How does a small protein grip a helical surface where leucines and phenylalanines lie among glutamates, lysines and arginines? Covering a greasy side chain releases water, but covering a polar one carries a cost unless it gains a partner. That is the problem this site on a bacterial OmpH family outer membrane protein poses for a nanobody.

The target sequence: MEVSTLKLLKTLVVATALTLAAPFSLAQAAEVKIGYVSVAEILKSAPQAEAASKRLEKEFAPRQRGLVEAQKKLRQSEEKLSKDSAVMGESQRRSLEGDIRNQARELKRTSDEFREDFNMRRNEELGKFQKEVLEVINGVAKEEGFDLIVNDGATLYVSPQVDVTKKVLGRLTSK

The starting nanobody: EVQLVESGGGVVQPGGSLRLSCVASRIDSLLLAMAWYRQTPGNQRDWLATIRLLKTEKYADSVKGRFTVSRDNAKNTVYLQMNSLRPEDTALYYCRDFLLDYWGQGTLVTVSS

Modelled complex:
């Protein structure tokens, strides 16, 4: 009677030990490879961004020269009024004041148009560039086995091993 | 009349730092495409750094890693941060708006003990 209960207890202890031993060796954590890229640094150095800058410069430089000349003309008219107003006839002074108002209105109109057009064209060029950079980043991610690549925004520390900025920039430079 | 004004020059010890400023006098700050140059007596102006409209930066080999160009469009200002200064960096420093072909008057940097 008591010997049978002791054999049952020994069997229970052995079965319990086998079940406890089995679970702890089954899990293997998947290795997640995280990369970092500085998009700001890529924008600063990439030849495609420089080429986009040169296109915008060529497109807008003539308009910028026109704005500078209009600003100069307005300043000259304002200086004339300031210097000569006390010795001007009333009709001459009113005419100059009218010219100043017209020049200021036109300068504001053309400056506002210039800014709107430049912002639209800049955003178009940056959008094209960002698409090119994303394609290169995706290529690097595939080749290096990265599961995630983060940019500057929320990153407080980056080790050199995960920083692929120079590799991405090198691929942009070789294109 | 005066379109570009440099400032921030002075006397500094070797290994020291200075920040130069270049303020542009114009209505639109969005087209600040600037370059920095320096000149020693009897020599041509040497190109140092360029910043373009999309903030792309280029540097001469002699200053790469030590000098940094930057821009603040709200202030119509371009900066040259100069670190690890050496006696051979002693020069008159100019900014240039290379779209409009304007030069500043220059600011003197002297690196000596």
């Amino acid at each position: 009677m008591e010997v049978s209960t002791l054999k049952l207890l020994k069997t229970l202890v052995v079965a319990t030990a086998l079940t406890l031993a089995a679970p702890f060796s089954l899990a293997q954590a998947a290795e997640v490879k995280i990369g970092y890229v500085s998009v700001a640094e890529i924008l600063k150095s990439a030849p495609q961004a420089e080429a986009a800058s040169k296109r915008l410069e060529k497109e807008f430089a003539p308009r910028q020269r026109g704005l500078v000349e209009a600003q100069k003309k307005l300043r000259q008219s304002e200086e004339k009024l300031s210097k000569d107003s006390a010795v001007m006839g009333e009709s001459q002074r009113r005419s100059l004041e009218g010219d100043i108002r017209n020049q200021a209105r036109e300068l504001k109109r053309t400056s506002d148009e210039f800014r709107e057009d430049f912002n639209m064209r800049r955003n178009e060029e940056l959008g094209k560039f960002q698409k090119e950079v994303l394609e290169v980043i995706n290529g690097v991610a595939k080749e290096e086995g990265f599961d995630l690549i983060v940019n500057d925004g929320a990153t407080l520390y980056v080790s050199p091993q995960v920083d692929v900025t120079k590799k991405v920039l090198g691929r942009l430079t070789s294109k | 009349e005066v379109q570009l004004v440099e400032s921030g020059g002075g006397v500094v010890q070797p290994g020291g730092s200075l920040r130069l400023s270049c303020v542009a006098s114009r209505i639109d700050s969005l087209l600040l495409a600037m370059a920095w140059y320096r000149q020693t007596p009897g020599n041509q102006r040497d190109w140092l750094a360029t910043i373009r409209l999309l903030k792309t930066e280029k540097y001469a080999d002699s200053v790469k890693g030590r000098f940094t160009v930057s821009r603040d469009n709200a202030k119509n200002t371009v900066y040259l941060q100069m670190n690890s200064l050496r006696p051979e960096d002693t020069a008159l420093y100019y900014c240039r708006d290379f779209l409009l072909d304007y030069w500043g008057q220059g600011t003197l940097v002297t690196v000596s003990s």

All structures and outcomes here are computed, with a prediction model's score, rather than an experiment, deciding each comparison. Numbering is sequential along each chain, without an antibody scheme. Each candidate makes substitutions in the working design, the best nanobody so far, and is compared with it.

What happens with p.Asp28Ser in CDR1, where the aspartate has no lasting contact with the target? The candidate is about level by the score, and the starting design stays. Serine finds no partner either, and new packing of binder Ile27 against target Val68 and Gln71 brings no evident benefit.

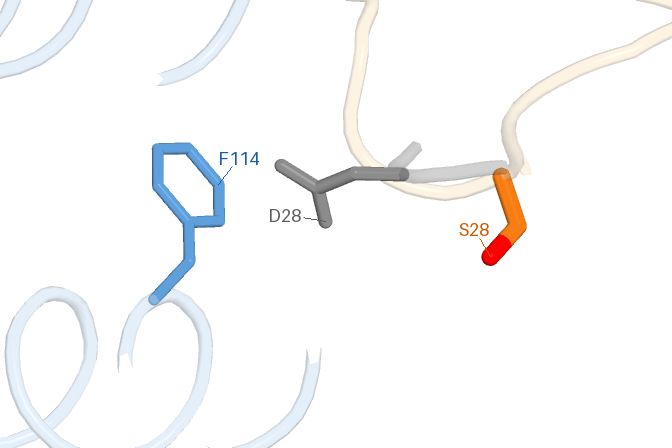
The p.Asp28Ser site with target Phe114, showing the old side chain in gray, the new one in orange and the target in blue. Here and below, any dashes link polar atoms that lie close in one sampled model; a bond that most other predictions lack is treated as absent in the text.

What about p.Ser29Tyr in CDR1 with p.Glu57Thr in CDR2? The serine has no steady partner, while the glutamate meets target Lys44 through packing, a salt bridge and a hydrogen bond between backbones. This candidate is expected to be a stronger binder and becomes the working design. Tyr29 lies against target Gln64 and Val68, and binder Arg26 and Asp28 gain hydrogen bonds to target Gln71. Thr57 keeps only the backbone bond. The added CDR1 contacts may outweigh the lost salt bridge, though neither substitution is tested alone.

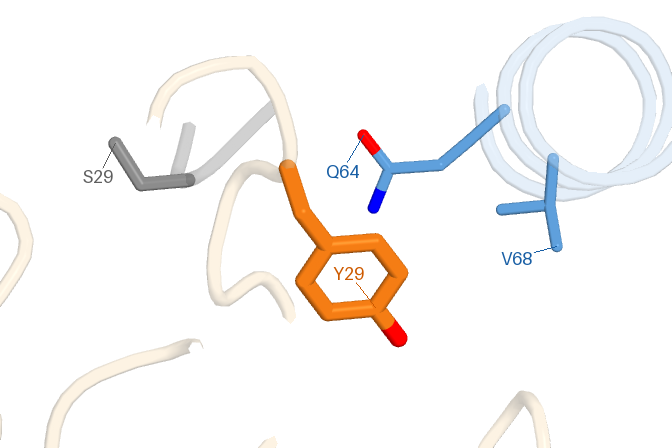
The p.Ser29Tyr substitution with target Gln64 and Val68.

Binder Leu54 in CDR2 touches target Ala52 and hydrogen bonds through its backbone to target Ser53, so what does p.Leu54Ser do? It is predicted to destabilize the complex greatly and is dropped. The nanobody can no longer be placed with confidence. Since this is the only change, the likely lesson is that a small polar side chain cannot replace leucine's nonpolar bulk here.

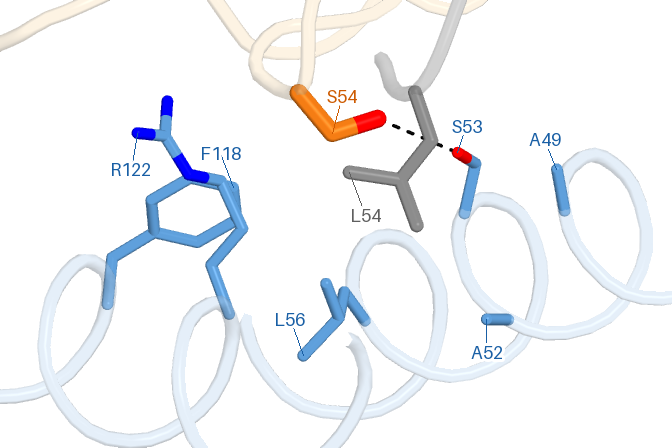
The p.Leu54Ser substitution amid target Ala49, Ala52, Ser53, Leu56, Phe118 and Arg122.

How do p.Arg26Ile, p.Leu30Gly and p.Leu53Ile fare together? In CDR1, Arg26 hydrogen bonds to target Gln71 and Leu30 rests on target Phe114 and Phe118; in CDR2, Leu53 touches target Leu56 and Phe118. The candidate is inferior by the score and is set aside. Ile26 reaches target Val68 and Ile53 adds target Ser53, but the Gln71 bonds from binder positions 26 and 28 disappear. Gly30 keeps its backbone bond to target Gln64 while losing the aromatic packing. Either loss could be responsible.

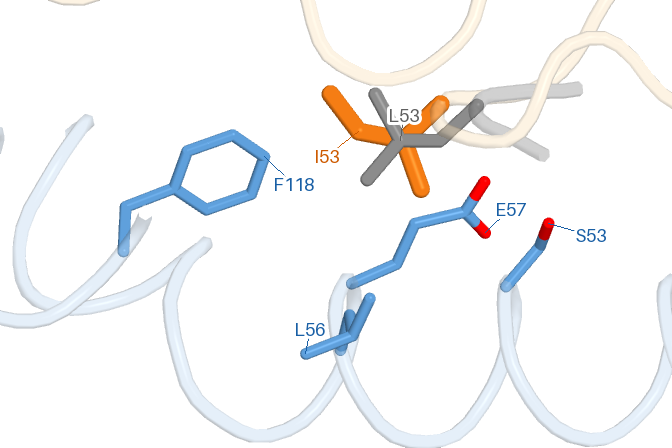
The p.Leu53Ile substitution with target Ser53, Leu56, Glu57 and Phe118.

What if three leucines change, through p.Leu30Ile, p.Leu53Phe and p.Leu54Ser? On the target, the first touches both phenylalanines, the second Leu56 and Phe118, and the third Ala52 and Ser53. The result is expected to be a much weaker binder, so the working design stands. Ile30 preserves its contacts, Phe53 lies against target Phe118 and Arg122, and Ser54 touches only target Ala49. Serine at 54 is damaging alone and is the leading suspect, although the larger ring may contribute.

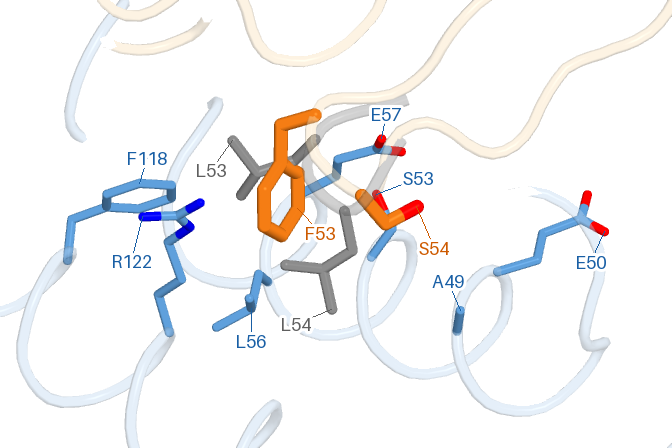
The p.Leu54Ser and p.Leu53Phe substitutions with target residues including Ala49, Leu56, Phe118 and Arg122.

And p.Leu53Val alone, shortening the side chain that meets target Leu56 and Phe118? It is predicted to stabilize the complex and is carried forward. Valine retains both partners, adds packing with target Ser53 and Glu57, and hydrogen bonds through its backbone to that glutamate. Binder Leu100 also reaches target Ala61. A compact hydrophobic residue probably lets the loop settle closer to the helix.

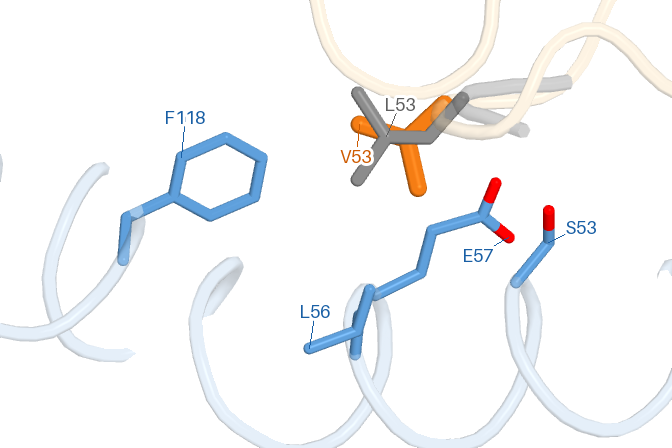
The p.Leu53Val substitution with target Ser53, Leu56, Glu57 and Phe118.

What follows from p.Leu30Asp with p.Thr56Ile? Leu30 covers the target's phenylalanine pair, while Thr56 in CDR2 touches target Lys44 and Glu50 and hydrogen bonds to the latter's backbone. The candidate is far inferior by the score and is discarded. Asp30 only grazes target Arg115 and Phe118, and Ile56, lacking a hydroxyl, simply leans on target Ala49. Binder Leu31 takes over the phenylalanines, but Asp28 and Tyr29 lose their contacts. A charge poorly suited to the aromatic patch may displace CDR1, though the lost threonine bond could matter too.

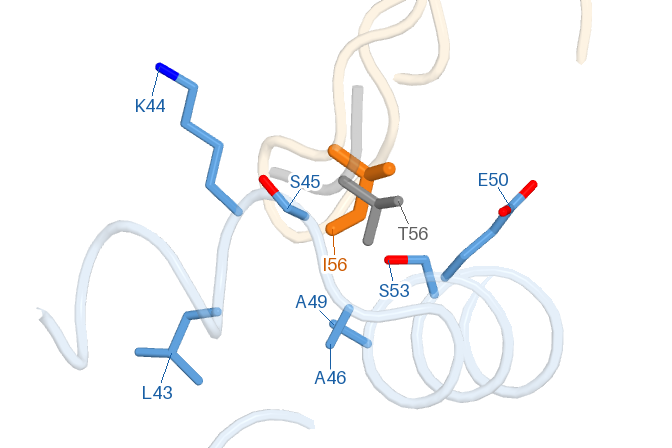
The p.Thr56Ile substitution with target residues including Lys44, Ala49 and Glu50.

Where do p.Leu32Pro, p.Leu54Ala and p.Lys58His lead? Binder Leu32 touches target Ala61, and Lys58 forms a salt bridge with target Glu50. Leu54 now sits among target Ala52, Ser53, Leu56, Arg122 and Leu126. The combination is predicted to destabilize the complex severely and is not kept. No reliable arrangement emerges. Alanine probably underfills the leucine's pocket, but a proline's backbone restriction or a lost charge could also contribute.

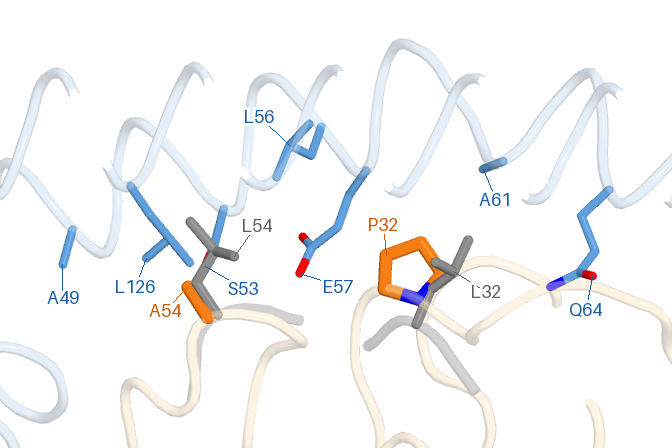
The p.Leu54Ala and p.Leu32Pro substitutions laid onto the earlier design's pose, with target residues including Leu56, Ala61 and Leu126.

What of the CDR1 pair p.Leu32Lys and p.Ala33Leu, where the old residues touch target Ala61 and Glu57, respectively? This is expected to be a far weaker binder, leaving the working design unchanged. Leu33 still meets the glutamate, but Lys32 has no steady partner, and binder Leu100 also loses target Ala61. Poorer packing around that alanine is a plausible cause, whether it comes from the new charge or the added bulk.

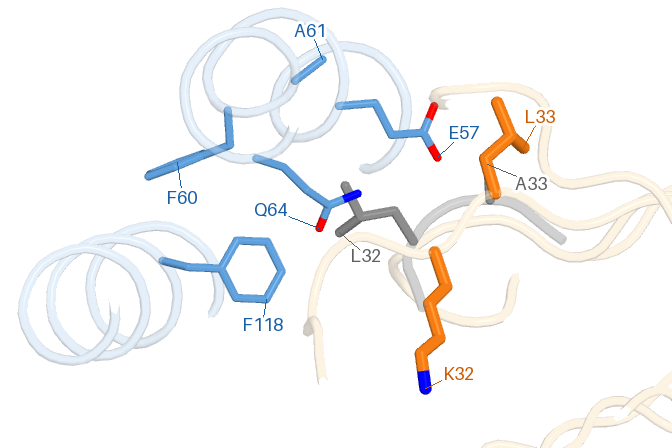
The p.Leu32Lys and p.Ala33Leu substitutions with target Glu57, Phe60, Ala61, Gln64 and Phe118.

How does the site respond to p.Asp28Ala, p.Leu30Lys and p.Arg52Asn? Asp28 bonds to target Gln71, Leu30 covers the aromatic patch, and Arg52 in CDR2 forms salt bridges with target Glu50 and Glu57. By the score the candidate is far inferior, and it is dropped. Its placement is too uncertain to read contacts from. A charge at position 30 is again a suspect, but the three effects cannot be separated.

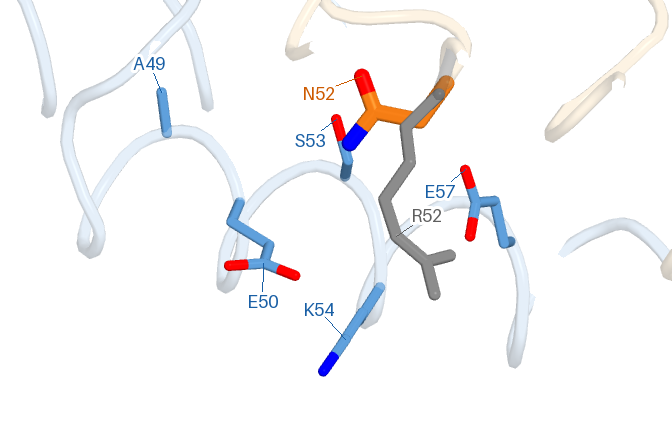
The p.Arg52Asn substitution laid onto the earlier design's pose, with target Ala49, Glu50, Ser53, Lys54 and Glu57.

What about one substitution in each loop, p.Ile27Pro, p.Lys55Gly and p.Leu100Gln? Ile27 has no steady contact, Lys55 brushes target Lys44 and Ser53, and Leu100 in CDR3 rests on target Ala61, Gln64 and Arg65. The candidate is superior by the score and becomes the working design. Gln100 hydrogen bonds to the backbone of target Ala61 and to Arg65, against which it also packs. Pro27 and Gly55 make only glancing contact. The amide's fit to polar partners is the most visible explanation, although proline and glycine may help by shaping their loops.

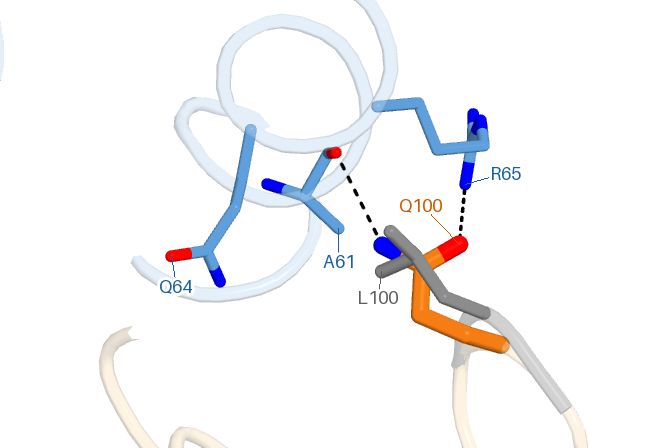
The p.Leu100Gln substitution with target Ala61, Gln64 and Arg65.

What does p.Leu30Ile do on its own, where leucine covers target Phe114 and Phe118 and its backbone bonds to Gln64? Predicted binding is essentially unchanged, and leucine stays. Isoleucine makes the same contacts, suggesting that the patch needs nonpolar bulk and tolerates either branching pattern.

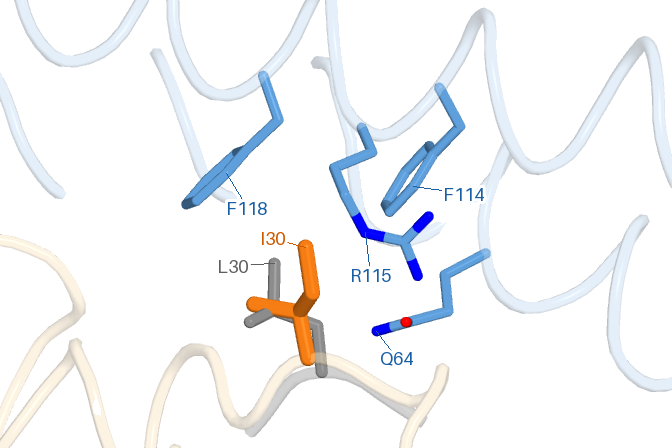
The p.Leu30Ile substitution with target Gln64, Phe114, Arg115 and Phe118.

How does p.Arg52Lys fare alongside p.Tyr102Leu? The arginine pairs with target Glu50 and Glu57, and the CDR3 tyrosine skims target Val68. The candidate is expected to be a weaker binder and is set aside. Lys52 keeps both salt bridges, while Leu102 has no steady contact. Binder Val53 loses its backbone bond to target Glu57, and Thr56 loses its bonds to the backbones of target Leu43 and Glu50, though it gains another to Glu50. A shift in CDR2 may be the cost, but neither substitution can be singled out.

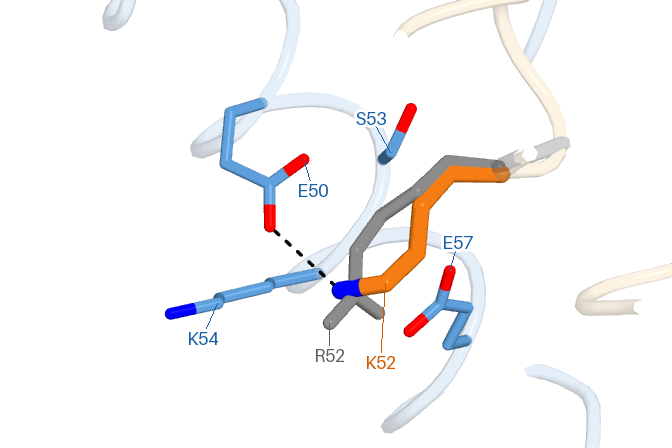
The p.Arg52Lys substitution with target Glu50, Ser53, Lys54 and Glu57.

What comes of p.Ala33Pro, p.Leu54Lys and p.Leu99Tyr? Binder Ala33 and Leu99 both touch target Glu57, Leu99 also meets target Ala61, and Leu54 fills the pocket beside target Leu56 and Leu126. Together they are predicted to destabilize the complex greatly, and none is kept. There is no dependable structure to inspect. Lysine would bring a charge into a largely nonpolar pocket near target Arg122, a likely penalty, though proline and tyrosine may add their own.

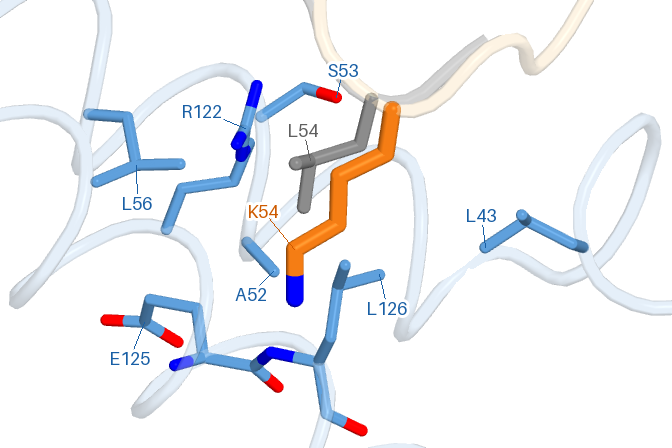
The p.Leu54Lys substitution laid onto the earlier design's pose, with target residues including Ala52, Leu56, Arg122 and Leu126.

What happens with p.Arg52Ser alone, given that the arginine bridges target Glu50 and Glu57 and lies against target Ser53 and Lys54? The two designs are about equal by the score, and arginine is retained. Serine gives up the salt bridges and hydrogen bonds to target Ser53. Those bridges may be worth little overall, perhaps offset by the cost of shedding water and by repulsion from target Lys54.

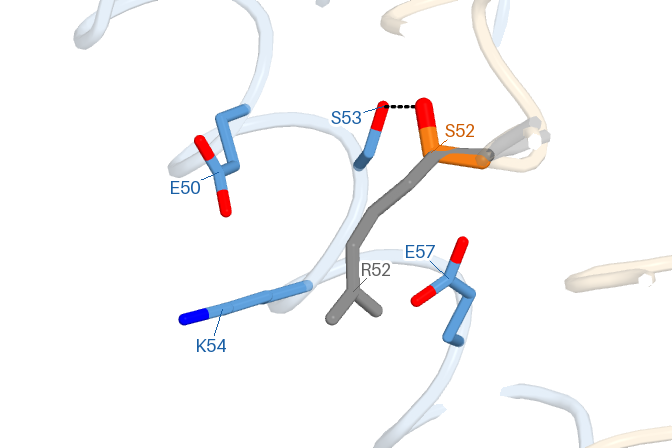
The p.Arg52Ser substitution with target Glu50, Ser53, Lys54 and Glu57.

And what of p.Leu30Asn, p.Arg52Lys and p.Leu54Arg, replacing the residues on the target's phenylalanine pair, at its two glutamates and in its leucine-lined pocket? The candidate is expected to be a much weaker binder and is discarded. No trustworthy binding arrangement is found. Putting polar side chains on both hydrophobic patches is the probable cause, with the share due to Lys52 unknown.

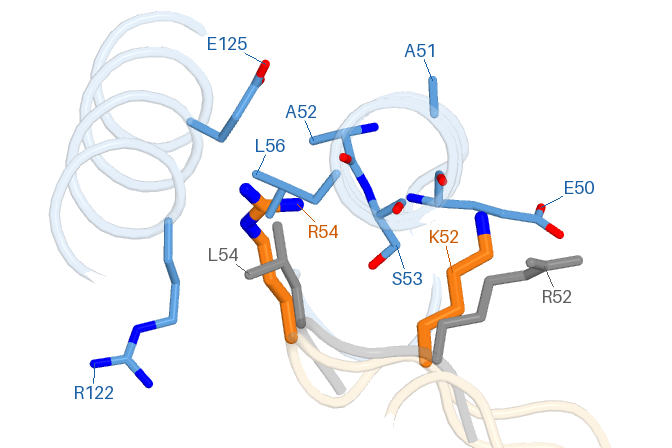
The p.Leu54Arg and p.Arg52Lys substitutions laid onto the earlier design's pose, with target residues including Glu50, Leu56, Arg122 and Glu125.

The best design overall carries p.Ile27Pro, p.Ser29Tyr, p.Leu53Val, p.Lys55Gly, p.Glu57Thr and p.Leu100Gln. It is far superior to the start by the score, and its interface is predicted with confidence.

Its sequence: EVQLVESGGGVVQPGGSLRLSCVASRPDYLLLAMAWYRQTPGNQRDWLATIRVLGTTKYADSVKGRFTVSRDNAKNTVYLQMNSLRPEDTALYYCRDFLQDYWGQGTLVTVSS

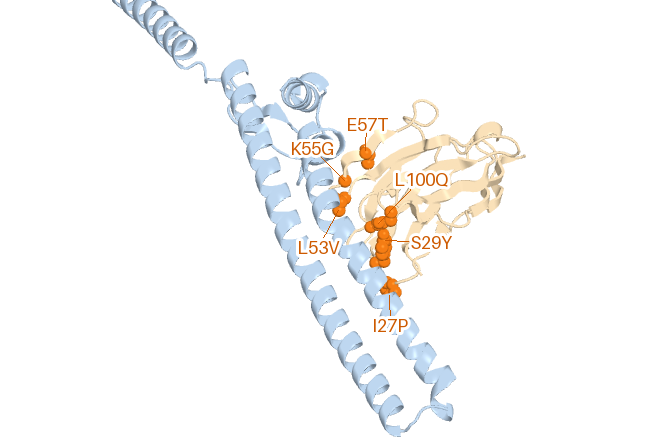
The whole final complex, with the target in pale blue, the binder in pale orange and the side chains that differ from the start as orange spheres.

So what does this target want from a binder? The predictions favor a hydrophobic center: leucine at binder position 54 for the pocket lined by target Ala52, Leu56 and Leu126, leucine or isoleucine at 30 over target Phe114 and Phe118, and a compact valine at 53. Around it, on the evidence of combined substitutions, they favor tyrosine at 29, leucine and alanine at 32 and 33, and hydrogen-bonding side chains, with binder Arg26 and Asp28 facing target Gln71, Thr56 facing the target backbone, and Gln100 facing target Ala61 and Arg65.

They disfavor serine at 54, and every combination that puts a tiny, polar or charged residue at 30 or 54. Salt bridges appear more negotiable, since serine does about as well as arginine at 52 and the best design does without glutamate at 57. The favored binder keeps both nonpolar patches covered and meets their polar borders with hydrogen bonds.